Engineer: The target is the flagellar brake protein YcgR from Thauera aminoaromatica: MAELSTPSPASPAPLDGGRGDELEKFTLRGARQILQLLQDLITHRGLITAHTGGGHSFMTAVLKVDEERGRVVLDPSPDPQANRRALAAPRLTCVTQLDGIRIQFPLVGLGEGQDKGRPALFAPLPAEMLRLQRREFYRLQVPLAHELSCLLKAEDLARKPVEVSARVIDIGAGGVAVVVPTGAAEFVIGGTLPACRLALPDGEPIELDLEVRNLNRQTQRNGTEQLRVGLRFAALPRAADTRIQRYIFKTERALNAKARGGL

The starting binder is a nanobody: QVQLVESGGGMVQPGGSLRLSCAASGFTFRTYAMSWVRRAPGKGPEWVSYISPLGGSKRYADSVKGRFTISRDNAKNTLYLQMNSLKPEDTALYYCARDIDLMITGKFDIWGQGTQVTVSS

Co-folded model of the target and the binder:
Amino acid sequence: MAELSTPSPASPAPLDGGRGDELEKFTLRGARQILQLLQDLITHRGLITAHTGGGHSFMTAVLKVDEERGRVVLDPSPDPQANRRALAAPRLTCVTQLDGIRIQFPLVGLGEGQDKGRPALFAPLPAEMLRLQRREFYRLQVPLAHELSCLLKAEDLARKPVEVSARVIDIGAGGVAVVVPTGAAEFVIGGTLPACRLALPDGEPIELDLEVRNLNRQTQRNGTEQLRVGLRFAALPRAADTRIQRYIFKTERALNAKARGGL
Amino acid sequence: QVQLVESGGGMVQPGGSLRLSCAASGFTFRTYAMSWVRRAPGKGPEWVSYISPLGGSKRYADSVKGRFTISRDNAKNTLYLQMNSLKPEDTALYYCARDIDLMITGKFDIWGQGTQVTVSS
């Protein structure tokens, strides 16, 4: 008897467009490369989350590529409202993962029709496809016990230099997210923080330049205000990248070992 | 082991209804299109109905359109065929088939043992 436990459908949110320059080196734009990747999705029967905007999405799959007409053929949703939203959307953002590889691509000009009598959705081939290894999109949630910190060289409201020790809450190949008390420094999206120091457990702190990418105010349960700051590595030396990846790998292995030990 | 097991056949009078089920195991059911195929006495296989992997596309042979409804429950790995207004010419062994055609043409690699439907007065 087939197991009926609920598989989690992959519903990854599209990557933030604010990472556009960092992602360009992983973007395929050649027609032959795009056709091959779409064919790989068909061959591996990859399921796709198609985002229609407004927080709405539906599951689909590429059924075939019509190379002669330059079109992809998609499985419609069994929910007619999802199909209407998809047909009304100016673009679909398609996201899928196969064997740790994240694939993301836009479809524009979606229409409905039939493929040999079978209802289907149609779109022109995408002009680009993003293809990422796990390490290029993964963010490790830093365990509190590690007390990972980053010394930020920022400015106060009066534009005077100030140093802020910030707790790192997540870390990935492209940057960190930190928390600081509200008012500890003035942060501007797009601003650069030169010569910050990231403290990893395995040696001396890493000196690196950071760029502010996002800011979120948070109110703690005790009423304390803090600011979540998303920071991009502006120019990461190879040795620093190696140490960061080693930290992520070791921490992830340790967390996985704890999870298995409870089994 | 990849397996399809049909059930729900039986004898009914003309105008009656039956619901066939097909339990799938040993493969990722929701990534495959599925079809019902039937074989009447003395005849070759006849395609009856098709459903896409996620259920958004369905198709029927002209002889059953309007009377039969294909559906699937991907959480239960089960394919269904609701058959209404049955006629004597619907008498056949009904098979559940896994459709492996990644492109346009149906091609079936796995079949069940079939379930007999007999429509007679």
């Amino acid at each position: 008897m087939a197991e009926l436990s609920t598989p989690s459908p992959a519903s990854p949110a599209p990557l933030d467009g604010g990472r556009g320059d960092e992602l360009e080196k992983f973007t395929l734009r050649g027609a032959r490369q795009i056709l091959q990747l779409l064919q790989d999705l068909i061959t591996h029967r990859g399921l796709i989350t198609a985002h229609t905007g407004g927080g709405h999405s539906f599951m689909t799959a590429v059924l075939k590529v019509d190379e002669e007409r330059g079109r992809v053929v998609l499985d419609p949703s069994p929910d007619p409202q999802a199909n209407r939203r998809a047909l009304a959307a100016p673009r679909l953002t398609c996201v899928t993962q196969l064997d740790g590889i994240r694939i993301q691509f836009p479809l524009v000009g979606l229409g409905e029709g039939q493929d040999k009598g079978r209802p289907a959705l149609f779109a022109p081939l995408p002009a680009e496809m993003l293809r990422l290894q796990r390490r290029e999109f993964y963010r490790l949630q830093v365990p509190l016990a590690h007390e990972l910190s980053c010394l930020l060289k920022a400015e106060d409201l009066a534009r005077k230099p100030v140093e802020v020790s910030a707790r790192v809450i997540d870390i990935g190949a492209g940057g960190v997210a930190v928390v600081v008390p509200t008012g500890a420094a003035e942060f501007v999206i797009g601003g650069t923080l030169p010569a910050c120091r990231l403290a990893l457990p395995d040696g001396e702190p890493i000196e690196l330049d950071l760029e502010v990418r996002n800011l979120n105010r948070q109110t703690q349960r005790n009423g304390t205000e803090q600011l979540r700051v998303g920071l991009r590595f502006a120019a990461l030396p190879r040795a620093a990248d190696t140490r960061i990846q080693r930290y992520i790998f070791k921490t992830e292995r340790a967390l996985n070992a704890k999870a298995r030990g409870g089994l | 082991q990849v397996q399809l097991v049909e059930s729900g056949g039986g004898m009914v009078q003309p105008g009656g209804s039956l619901r066939l089920s097909c339990a799938a195991s040993g493969f990722t059911f929701r990534t495959y299109a599925m079809s019902w195929v039937r074989r009447a006495p003395g005849k070759g296989p006849e395609w009856v109905s098709y459903i896409s992997p996620l259920g958004g596309s369905k198709r029927y042979a002209d002889s059953v359109k309007g009377r039969f409804t294909i559906s699937r429950d991907n959480a239960k790995n089960t394919l269904y065929l609701q058959m209404n207004s049955l006629k004597p010419e619907d008498t056949a062994l009904y098979y559940c088939a896994r459709d492996i055609d990644l492109m346009i043409t149906g091609k079936f690699d796995i079949w069940g043992q079939g379930t007999q439907v007999t429509v007679s007065s």

Where does it sit?

Analyst: Its CDR1 lies against target loop residues R45 and L47. CDR2 reaches target M59, T60, D75 and G117 to P119, while CDR3 meets target I42, R45, K64 and K116. Numbering is sequential along each chain, without an antibody scheme. All structures and outcomes here are computed predictions, and real binding may differ.

Engineer: Call the best design so far the parent. What does the first trial, K58W, do?

Analyst: It is expected to hurt, so the parent stays. Binder K58, in CDR2, only grazes target P119. With tryptophan the nanobody has no reliable placement, so contacts cannot explain the loss.

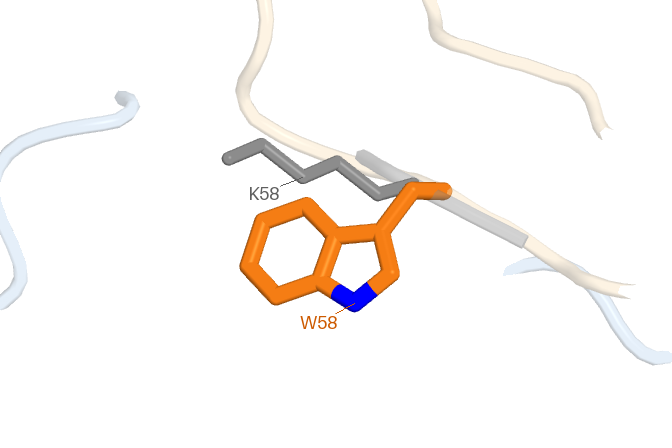
K58W, with the old side chain gray and the new one orange; target residues, blue in other close-ups, are too distant to appear. Dashes in these pictures mark polar contacts in a single prediction; a bond that most other predictions lack is treated as absent in the text.

Engineer: And G56L, in the same loop?

Analyst: That is a poorer predicted binder and is dropped. Binder G56 skims target D75 to P78, and the leucine variant's pose is uncertain. There may be little room for a side chain here.

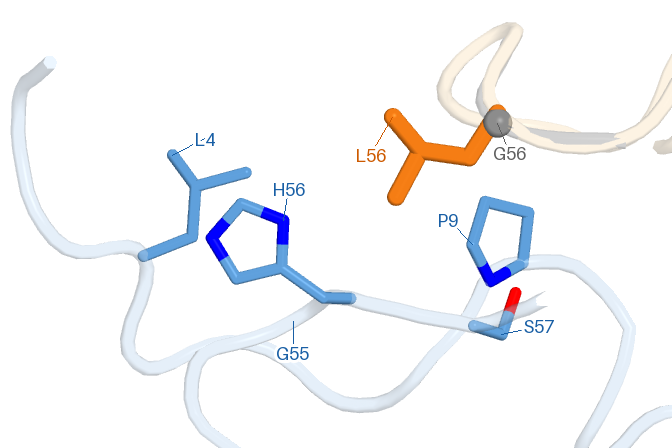
G56L, with the parent overlaid on the new pose, beside target L4, P9, G55, H56 and S57.

Engineer: What about reversing a charge with R59D?

Analyst: It is computed to be strongly favorable and becomes the parent. Binder R59, in CDR2, rests against target G117 and R118, putting like charges together. Aspartate still touches R118 and forms a salt bridge with it, plausibly turning repulsion into attraction. Binder P53 and L102 also gain contact with target L63.

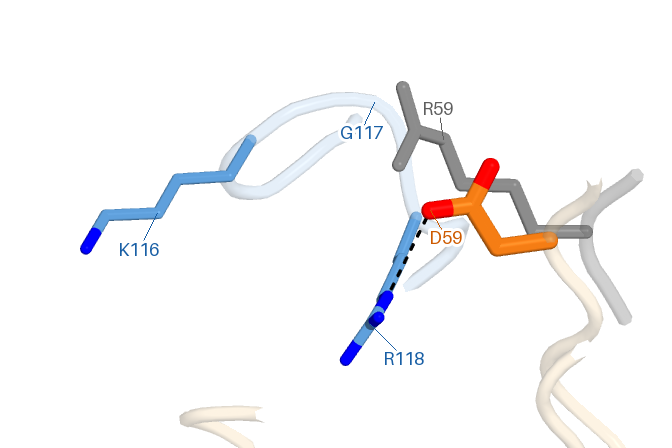
R59D with target K116, G117 and R118.

Engineer: How does G56F fare on that parent?

Analyst: It is expected to hurt badly, so glycine stays. Binder G56 lightly brushes target D75 to P78 and P119, and with phenylalanine no dependable pose emerges. Both leucine and phenylalanine lose, suggesting a need for glycine's small size or backbone flexibility.

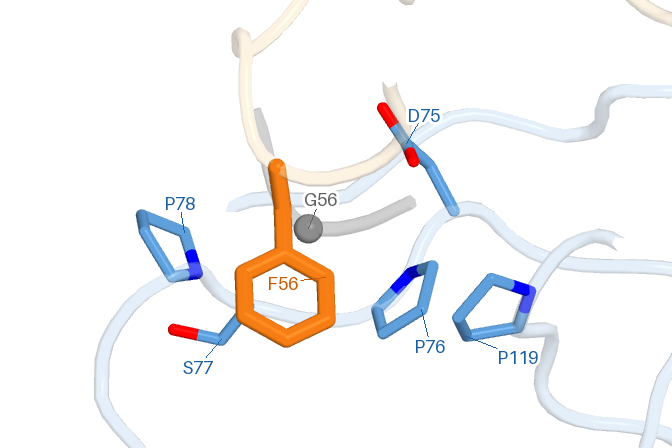
G56F with target D75, P76, S77, P78 and P119.

Engineer: And the neighboring swap, S57D?

Analyst: That gives a much poorer predicted binder and is discarded. Binder S57 sits against target P119 and hydrogen bonds to its backbone. The variant cannot be placed with confidence, but a charged carboxylate may be a poor substitute for that small hydroxyl.

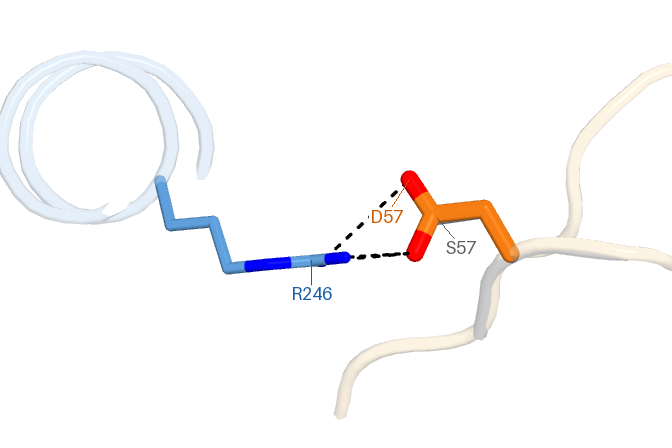
S57D, with the parent overlaid on the new pose, beside target R246.

Engineer: Moving to CDR3, what does M103Y do?

Analyst: It is computed to be about neutral, leaving the parent unchanged. Binder M103 touches target L63, K64 and D115, and its backbone hydrogen bonds to R118. Tyrosine retains only L63 and K64, and binder P53 loses target L63. The contacts do not show why these losses cost so little.

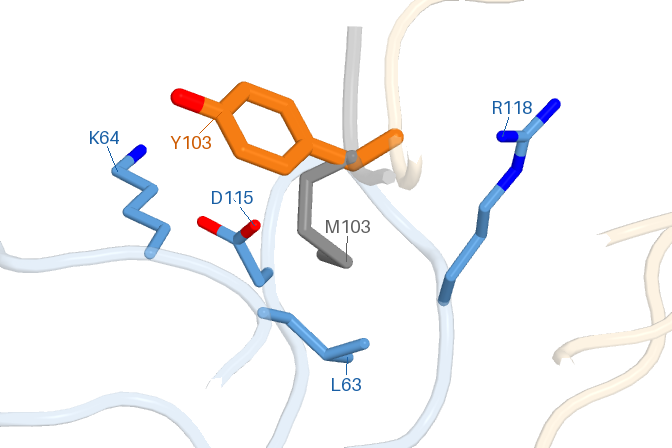
M103Y with target L63, K64, D115 and R118.

Engineer: And M103F?

Analyst: Predicted binding is again about level, and methionine stays. Phenylalanine trades methionine's contacts for target K116. The backbone of binder L102 gains a hydrogen bond to target R118, that of binder I100 loses its bond to target R45, and binder A75 meets target L4. These shifts may offset each other.

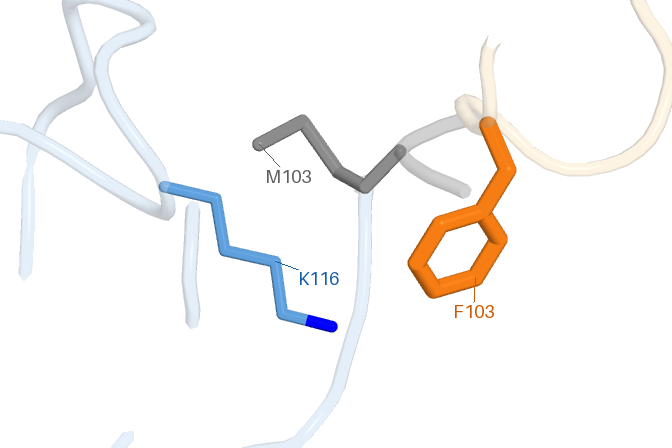
M103F, with the parent overlaid on the new pose, beside target K116.

Engineer: What about M103W?

Analyst: This is a far better predicted binder, making the parent R59D+M103W. Tryptophan preserves methionine's contacts, extends across target strand residues V73, R118 and A120, and hydrogen bonds to D115. Binder G56 gains a backbone hydrogen bond to target D75, although binder S57 loses its packing against target P119. Since tyrosine and phenylalanine bring no gain, the benefit probably comes from the indole's larger surface and its NH donor.

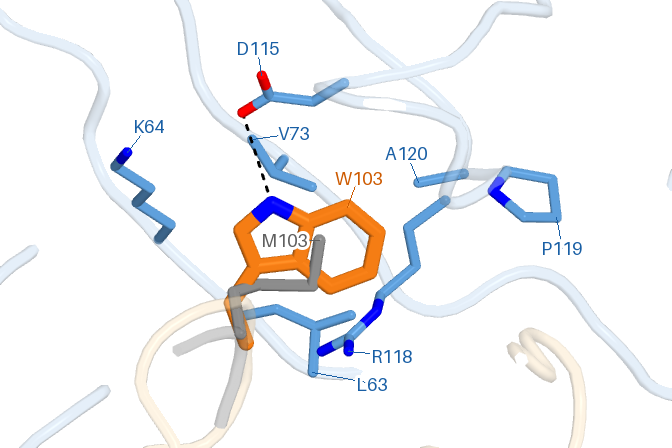
M103W with target L63, K64, V73, D115, R118, P119 and A120.

Engineer: Back in CDR2, how does G55H do?

Analyst: It is computed to be very unfavorable and is not kept. Binder G55 makes only glancing contact with target D75 and P78, and the histidine variant lacks a trustworthy pose. Crowding or a distorted loop could be responsible.

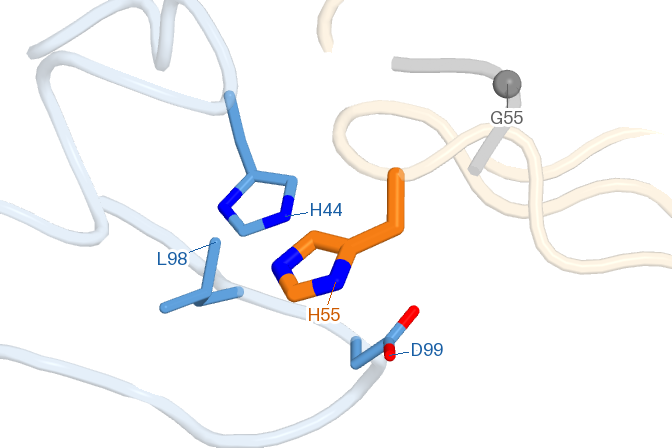
G55H, with the parent overlaid on the new pose, beside target H44, L98 and D99.

Engineer: What happens with I100D in CDR3?

Analyst: It is expected to hurt a great deal, so isoleucine remains. Binder I100 hydrogen bonds through its backbone to target R45, whereas aspartate makes a salt bridge there. Binder S57 and I104 gain contacts, but binder P53 and L102 both lose target L63, and binder G56 loses its bond to target D75. The new charge pair apparently cannot repay that disruption.

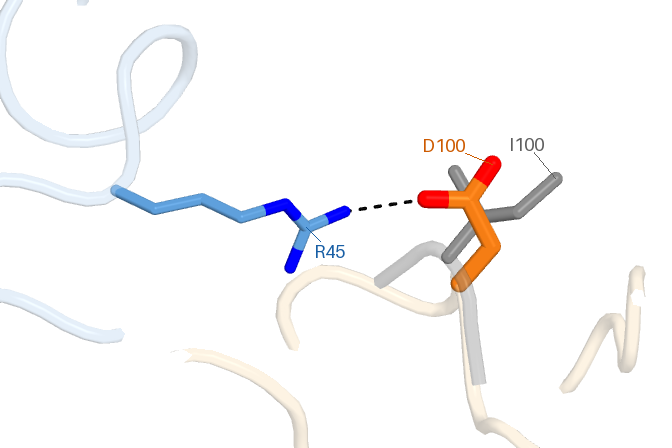
I100D with target R45.

Engineer: And the same swap further along, I104D?

Analyst: That one is expected to help, and it joins the parent. Binder I104 lies against target D115 and K116, a hydrophobic side chain among charged ones. Aspartate instead contacts target K64 and forms a salt bridge with it. No contacts are lost elsewhere, which may be why it fares differently from I100D.

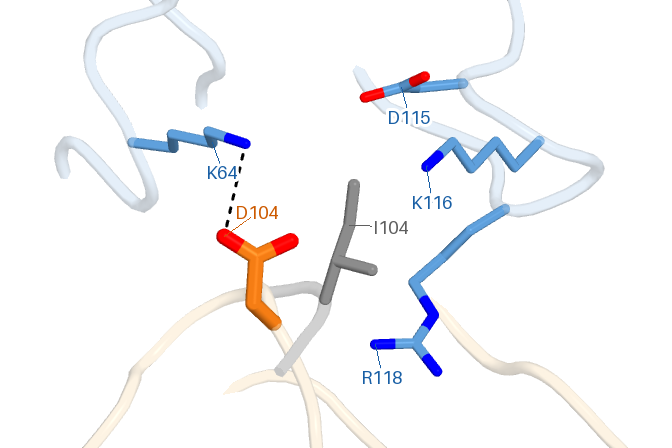
I104D with target K64, D115, K116 and R118.

Engineer: What does P53N do in CDR2?

Analyst: It makes a far poorer predicted binder, so proline is retained. Binder P53 nestles against target L63, while asparagine only skirts L47, A61, L63 and D75. Binder T31 gains a backbone hydrogen bond to target R45, but binder D104 loses its packing against target K64. Proline's rigid, nonpolar ring probably suits this patch better than a polar amide.

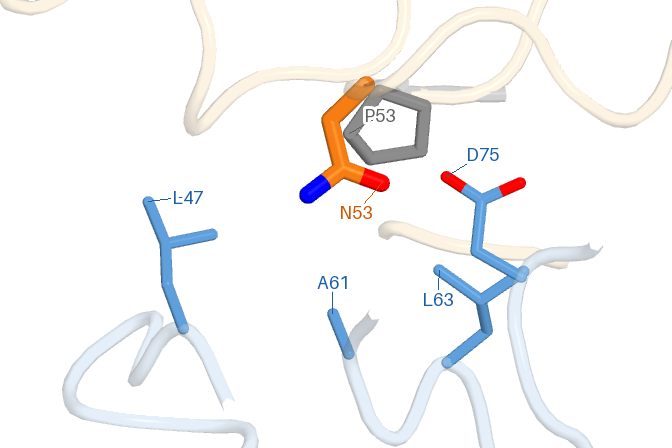
P53N with target L47, A61, L63 and D75.

Engineer: How about T31E in CDR1?

Analyst: Little change is expected, and the parent stands. Binder T31 touches target R45 and L47. Glutamate keeps R45 and adds a backbone hydrogen bond to it, but gives up L47 and forms no salt bridge. It looks like an even trade.

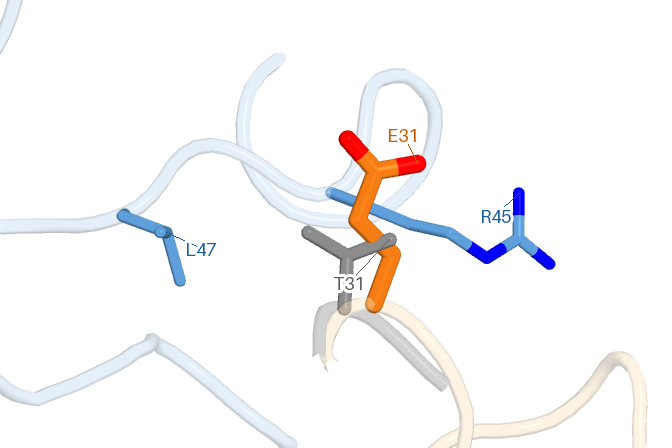
T31E with target R45 and L47.

Engineer: And the W103N trial?

Analyst: The swap is computed to be highly unfavorable, so tryptophan stays. Of tryptophan's broad footprint, asparagine keeps only target K64. Binder P53 loses target L63 and binder G56 its bond to target D75, while binder D104 loses packing on target K64 and gains a salt bridge to K116. A small amide seems unable to fill the space the indole occupies.

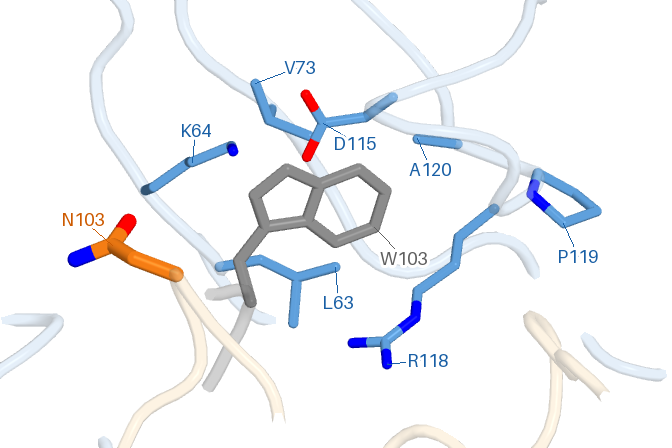
W103N with target L63, K64, V73, D115, R118, P119 and A120.

Engineer: Which variant ranks highest overall?

Analyst: R59D+M103W+I104D, a far better predicted binder than the start, with a confidently modelled interface. Its sequence is: QVQLVESGGGMVQPGGSLRLSCAASGFTFRTYAMSWVRRAPGKGPEWVSYISPLGGSKDYADSVKGRFTISRDNAKNTLYLQMNSLKPEDTALYYCARDIDLWDTGKFDIWGQGTQVTVSS

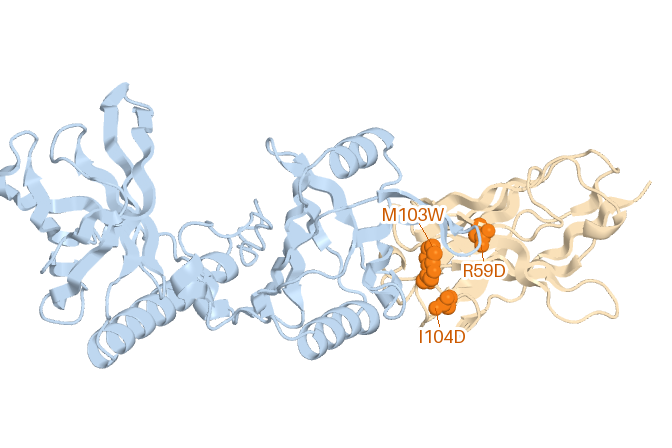
The final complex, with the target pale blue, the binder pale orange and the side chains of R59D+M103W+I104D as orange spheres.

Engineer: So what does this target want from a binder?

Analyst: The predictions favor tryptophan at binder position 103, covering the strand surface around target L63, V73 and A120 and hydrogen bonding to D115. They favor aspartates at binder 59 and 104, paired with target R118 and K64. They also favor keeping binder P53 against target L63, binder S57 bonded to target P119, and isoleucine at binder 100.

They disfavor bulky replacements for binder G55 and G56, tryptophan at 58, and asparagine at 53 or 103. Negative charge needs careful placement: it is expected to hurt at binder 57 and 100, change little at 31, and help where it forms a salt bridge while leaving the surrounding packing intact.